The starting design is a 115-residue nanobody directed at a CoA-binding protein from Bradymonas sediminis. Residues are numbered sequentially along each chain rather than by an antibody convention.

Target sequence: MNDAQITELLKKSKNVAVVGASTNPDKSSHKIPAYLLRSGFNIIPVHPKAEEIFGQRAYPSLQDIPVPVDIVDIFRPEPEIPDIAREAIAINAPVVWVQKGLKSQEAAQIAKDAGVTYFEDVCLGATVKRLGLGPDGDAK

Starting design: QVQLQESGGGLVQAGGSLRLSCAASGSSVKYNDVTWYRQAPGKQREWVATMEFNGSTNYASSVEGRFTLSRDNAKNTVYLQMNSLKPEDTAVYYCNLEKRDDEYWGQGTQVTVSS

Predicted starting complex, target first:
Amino acid sequence: MNDAQITELLKKSKNVAVVGASTNPDKSSHKIPAYLLRSGFNIIPVHPKAEEIFGQRAYPSLQDIPVPVDIVDIFRPEPEIPDIAREAIAINAPVVWVQKGLKSQEAAQIAKDAGVTYFEDVCLGATVKRLGLGPDGDAK
Amino acid sequence: QVQLQESGGGLVQAGGSLRLSCAASGSSVKYNDVTWYRQAPGKQREWVATMEFNGSTNYASSVEGRFTLSRDNAKNTVYLQMNSLKPEDTAVYYCNLEKRDDEYWGQGTQVTVSS
């Protein structure tokens, strides 16, 4: 996808499920979703125990989310990513986004076979900022 | 079952260097976040630095540029290289490993920086 296609996709996206969201504000898996929330996305944390993160109701699994999910954003170790991609497909999420530092050839193939848009090893928050879609468009 | 062993603390003069080690057993530093905290007597425990499982590192402003995290996955160990040490860095340094919902703590290693 080129930048124009990614921009169109992000502008149409509202509900972002964050698998591996953290309650610890010093972690990327807290900071990046918090930035996305300030950017106007509806952030849905997925966490096995926490009931709330960033002031947003958290769910224990993707299947528990009661609204359509536009993007499944993944902050989990690489061996877990293929199963998360399968869960994203099962809930009809059109986009799987694997965060910076993480790759999975298996998850990429799973997404390709299902016709799901797939990104890996790229920060969603940085992409939103780079494309001018952040809180004020320009950080100035 | 998860156990953390800190080592490498000691007495050093201001401007000196130390390398702390956090050796883990029962869980992997490759797939879990490892954090250093420190606590001086009579003060609250302070976050120092985090090695996230994806390789990202984050530092408290008081140590950024002086402290560096690294890890050796084969030895299952995270290191904190502490350079340009100051008397205010004097504390017990604790290693923390976060595995999903659970945190595990080491017993700490004393770092003392004399002027």

The nanobody sits mainly against target loops. Its Asp33 and Glu98 form salt bridges with target Lys27, Glu52 hydrogen-bonds to target Ser28, and framework Trp47 rests on target Asp26. Tyr31 in CDR1 lies against target Pro77 and Pro79, while Phe53 and Asn54 in CDR2 cover target Arg76, Pro77 and the stretch from Lys100 to Leu102. In CDR3, Asp101 meets target Lys49, and Arg100 lies near the similarly charged target Arg76. All structures here are models, and the effects on binding are computed estimates that no experiment has tested.

The first candidate combines Phe53His and Asp101Tyr and is predicted to bind better. His53 keeps the contacts with target Arg76, Pro77 and Leu102, and its polar ring adds a hydrogen bond to the backbone of target Phe75. Tyr101 lays a broad aromatic surface against target His47, Pro48 and Arg76, while binder Asp102 now pairs with target Lys49. Binder Tyr31 loses contact with target Pro77. Either substitution could account for the gain, and both are carried forward.

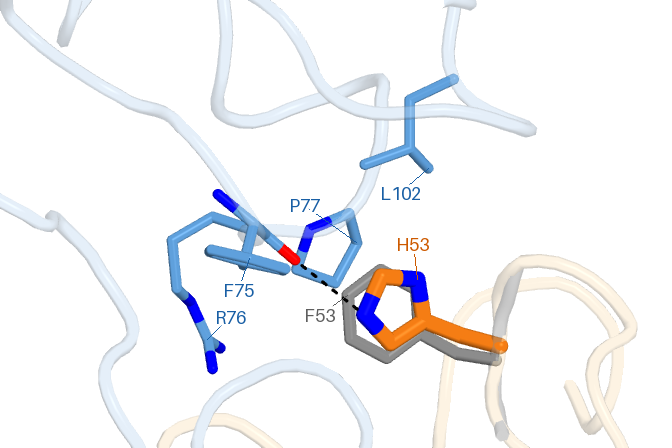
Phe53His beside target Phe75, Arg76, Pro77 and Leu102, with the old side chain gray, the new one orange and target residues blue. Dashes in these pictures mark polar contacts in a single prediction; the text counts only contacts that most of the models share.

With Tyr31Ile and Tyr101Phe, predicted binding is much weaker than for the best design so far. The model finds no reliable placement for the nanobody, so the loss cannot be assigned to the aromatic ring at 31 or the hydroxyl at 101. Both tyrosines stay.

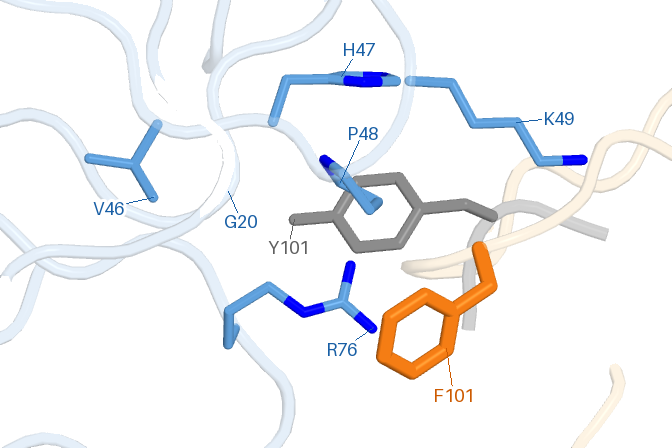
Tyr101Phe with target Gly20, Val46, His47, Pro48, Lys49 and Arg76.

Asp102Trp in CDR3 is computed to be unfavorable and is dropped. The salt bridge to target Lys49 disappears, and the tryptophan finds no lasting partner. The cost may lie in carrying a bulky, unused ring as much as in losing the charge.

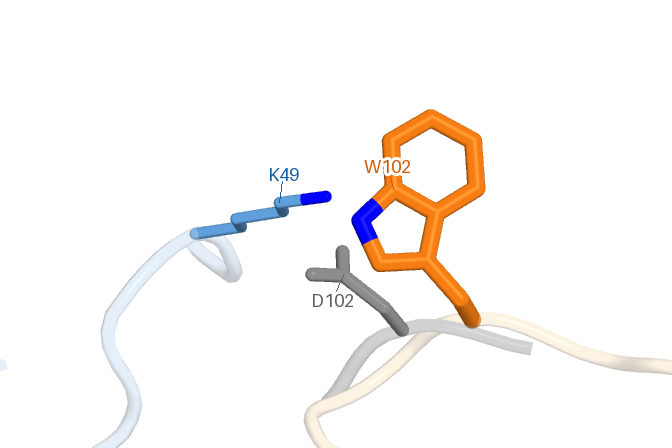
Asp102Trp with target Lys49.

Predicted binding is stronger with Asn54Ser, which joins the best design so far. Serine still lies against target Gly101 and Leu102 but gives up the hydrogen bond to the backbone of target Lys100, while binder Ser56 gains one to target Ser28. A smaller side chain may let CDR2 settle more comfortably, although this exchange of bonds does not by itself explain the gain.

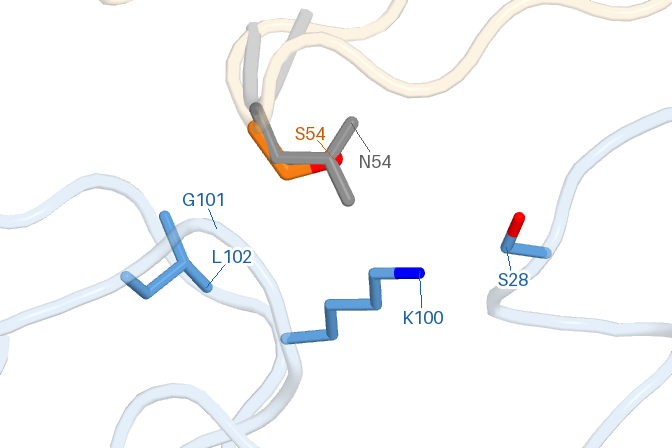
Asn54Ser with target Ser28, Lys100, Gly101 and Leu102.

Lys30Arg leaves predicted binding essentially unchanged and is not retained. The lysine in CDR1 has no consistent target contact, and arginine only grazes target Glu78. Binder Glu52 loses contact with target Lys27 and Ser56 loses its hydrogen bond, with little apparent consequence.

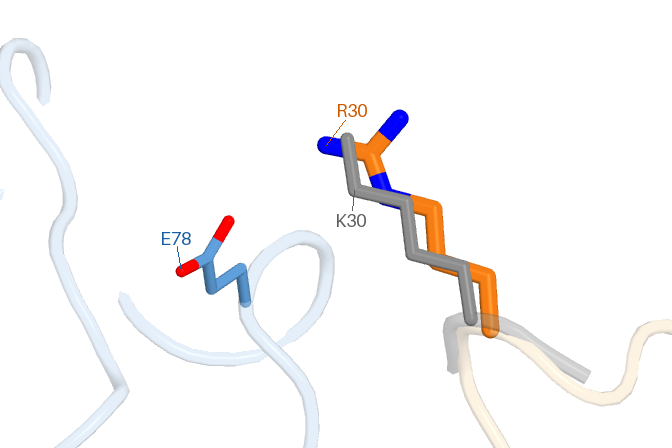
Lys30Arg with target Glu78.

The candidate carrying Glu52Gln and Tyr101Glu is predicted to bind far worse and is set aside. Gln52 stays near target Lys27 and Ser28 but shifts part of its hydrogen bonding to target Ser29. Glu101 touches target Pro48 and Lys49, leaving His47 and Arg76. Binder Asp102 loses its salt bridge, and binder Arg100 again approaches target Arg76. Lost aromatic packing and charge repulsion are plausible causes, but neutralizing position 52 may also contribute.

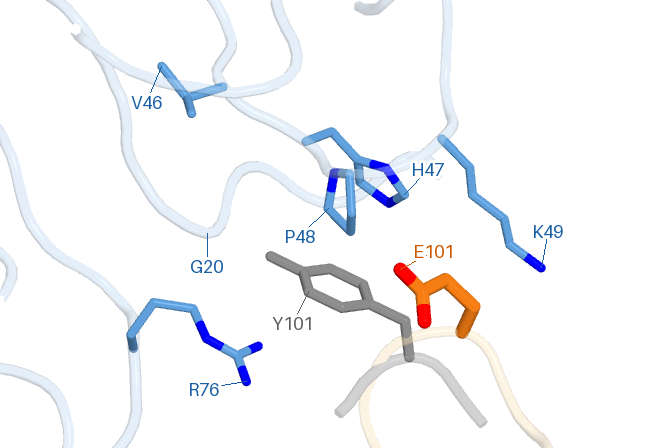
Tyr101Glu with target Gly20, Val46, His47, Pro48, Lys49 and Arg76.

His53Tyr together with Tyr101Met is computed to be strongly unfavorable, and neither is kept. The pair enlarges the ring beside target Phe75 and replaces the ring on target Pro48 with a flexible chain. The resulting model is too uncertain to show which matters.

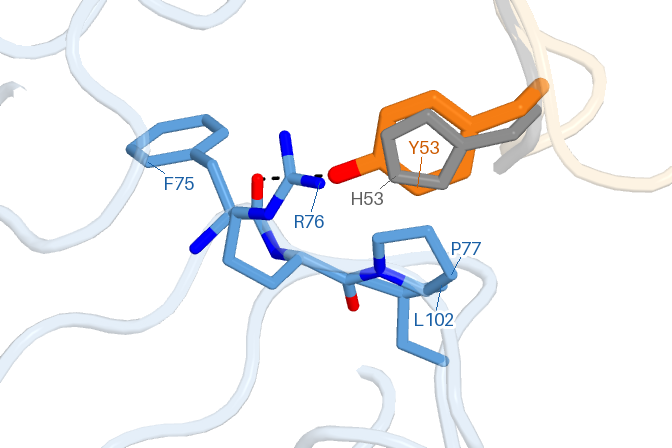
His53Tyr with target Phe75, Arg76, Pro77 and Leu102.

Ser56Ala in CDR2 is computed to be neutral, so serine stays. Alanine cannot hydrogen-bond to target Ser28 and only brushes it, which suggests that this bond contributes little.

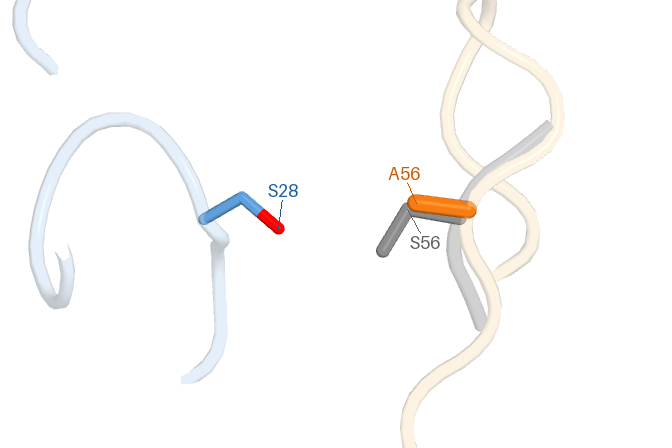
Ser56Ala with target Ser28.

Predicted binding is far weaker for Ser54Asp with Tyr101Ala, and both are discarded. Asp54 keeps the contacts with target Gly101 and Leu102 but places a charge against these nonpolar residues. Ala101 touches only target Lys49, abandoning the surface that tyrosine covers. Binder Arg100 again sits near target Arg76, and the Ser56 hydrogen bond is lost. The damage could come from either position.

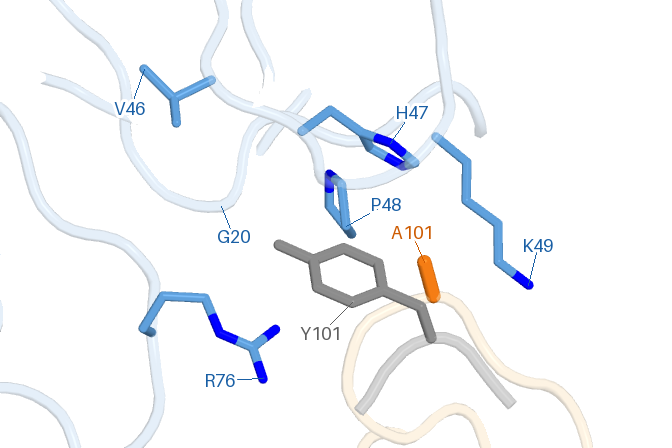
Tyr101Ala with target Gly20, Val46, His47, Pro48, Lys49 and Arg76.

A candidate with His53Val and Glu98Tyr is predicted to bind much worse and is not pursued. It yields no dependable binding geometry. Valine cannot reproduce histidine's hydrogen bond to target Phe75, and tyrosine cannot form a salt bridge with target Lys27, so two polar anchors are probably lost at once.

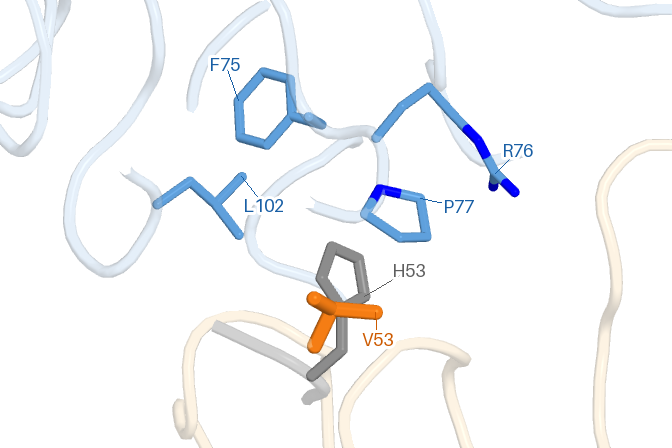
His53Val with target Phe75, Arg76, Pro77 and Leu102.

Pairing Thr50Tyr with Tyr101Met is computed to be highly unfavorable, leaving the best design so far unchanged. Thr50 in CDR2 lies at the very edge of target Lys27, where a large ring might crowd the interface, and methionine removes the aromatic ring at 101. Without a credible modeled complex, the contacts cannot confirm either explanation.

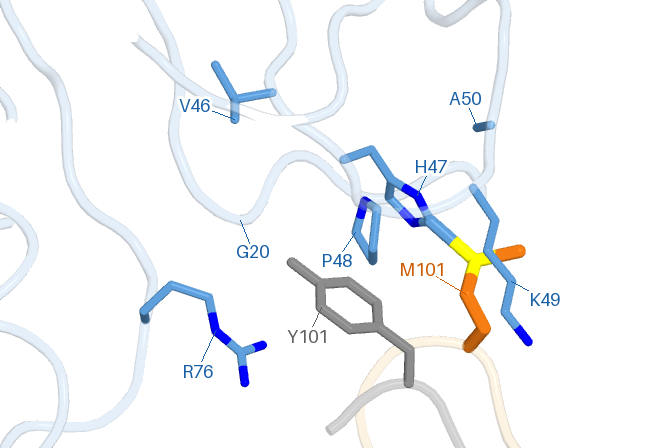
Tyr101Met with target Gly20, Val46, His47, Pro48, Lys49, Ala50 and Arg76.

For Tyr31Arg with Asp33Ser, predicted binding is much weaker, and the pair is dropped. The nanobody's position becomes uncertain. These substitutions remove the ring beside target Pro79 and an acidic partner of target Lys27, and the more positive CDR1 may suit this lysine-bearing surface poorly.

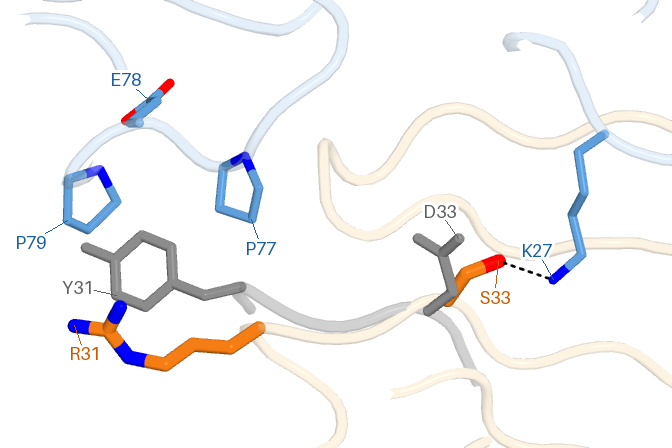
Tyr31Arg and Asp33Ser with target Lys27, Pro77, Glu78 and Pro79.

The combination of Thr50Ser and Glu98Asn is predicted to bind far worse and is also left behind. Ser50 loses threonine's marginal contact with target Lys27, and the shorter, neutral Asn98 scarcely reaches that lysine. Binder Tyr101 also slips off target Arg76. The broken salt bridge at 98 is the likeliest cause, although it is not tested alone.

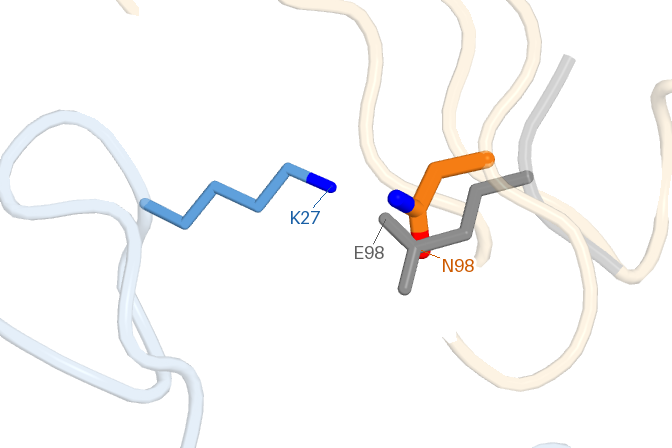
Glu98Asn with target Lys27.

Ser28Thr in the binder's CDR1 makes no appreciable difference to predicted binding and is not adopted. Neither side chain engages the target consistently. Elsewhere, binder Tyr101 gains a contact with target Gly20, and Ser56 loses its hydrogen bond.

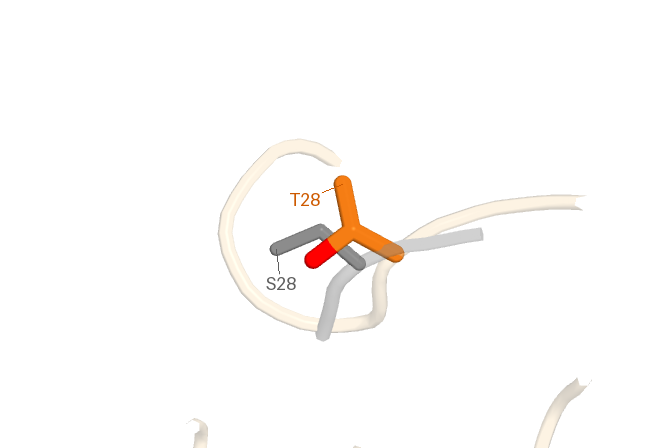
Binder Ser28Thr, with no target residue close enough to be drawn.

Asn58Gly with Asp102Val is computed to be favorable, and both are kept. Position 58 in CDR2 loses a hydrogen bond to target Lys31, position 102 loses the salt bridge to target Lys49, and the Ser56 hydrogen bond also disappears. Neither new residue holds a contact with the target, so the contacts do not explain the improvement. These polar interactions appear dispensable, at least in this combination.

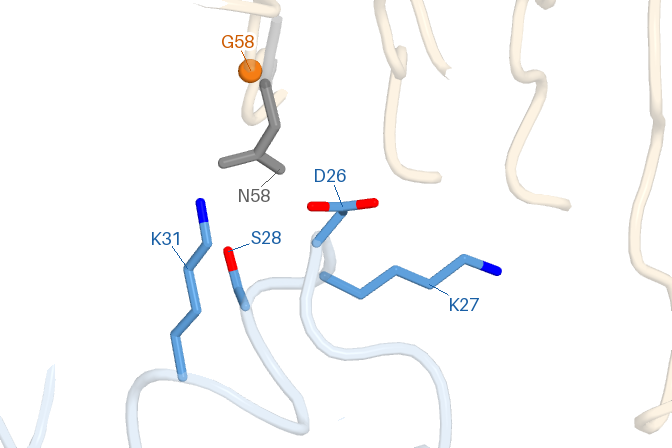
Asn58Gly with target Asp26, Lys27, Ser28 and Lys31.

This candidate is the best overall, carrying Phe53His, Asn54Ser, Asn58Gly, Asp101Tyr and Asp102Val. Its interface is modeled with confidence, and it is predicted to bind far better than the starting design.

Final design: QVQLQESGGGLVQAGGSLRLSCAASGSSVKYNDVTWYRQAPGKQREWVATMEHSGSTGYASSVEGRFTLSRDNAKNTVYLQMNSLKPEDTAVYYCNLEKRYVEYWGQGTQVTVSS

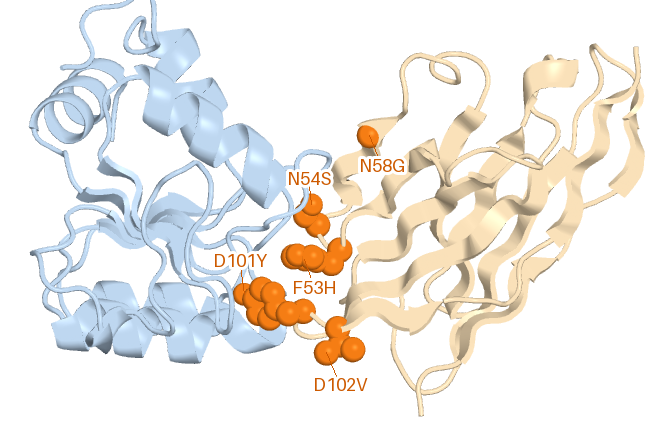
The final complex, with the target pale blue, the binder pale orange and side chains that differ from the start shown as orange spheres.

The predictions favor acidic side chains at binder positions 33 and 98 around target Lys27, with Glu52 hydrogen-bonding to target Ser28 and Trp47 resting on target Asp26. They favor tyrosine at 101 across target His47, Pro48 and Arg76, tyrosine at 31 beside target Pro79, and histidine at 53, which both packs and bonds to the backbone of target Phe75. Small, neutral serine suits position 54 against target Gly101 and Leu102. Of these preferences, only the last rests on a single substitution; the others come from paired changes or persistent contacts.

Binder positions 28, 30 and 56 tolerate the conservative changes tried, and glycine at 58 with valine at 102 is favored despite making no steady contact. The predictions argue against tryptophan at 102 and, with the caution due to paired substitutions, against removing the acids around target Lys27 or replacing Tyr31, His53 or Tyr101.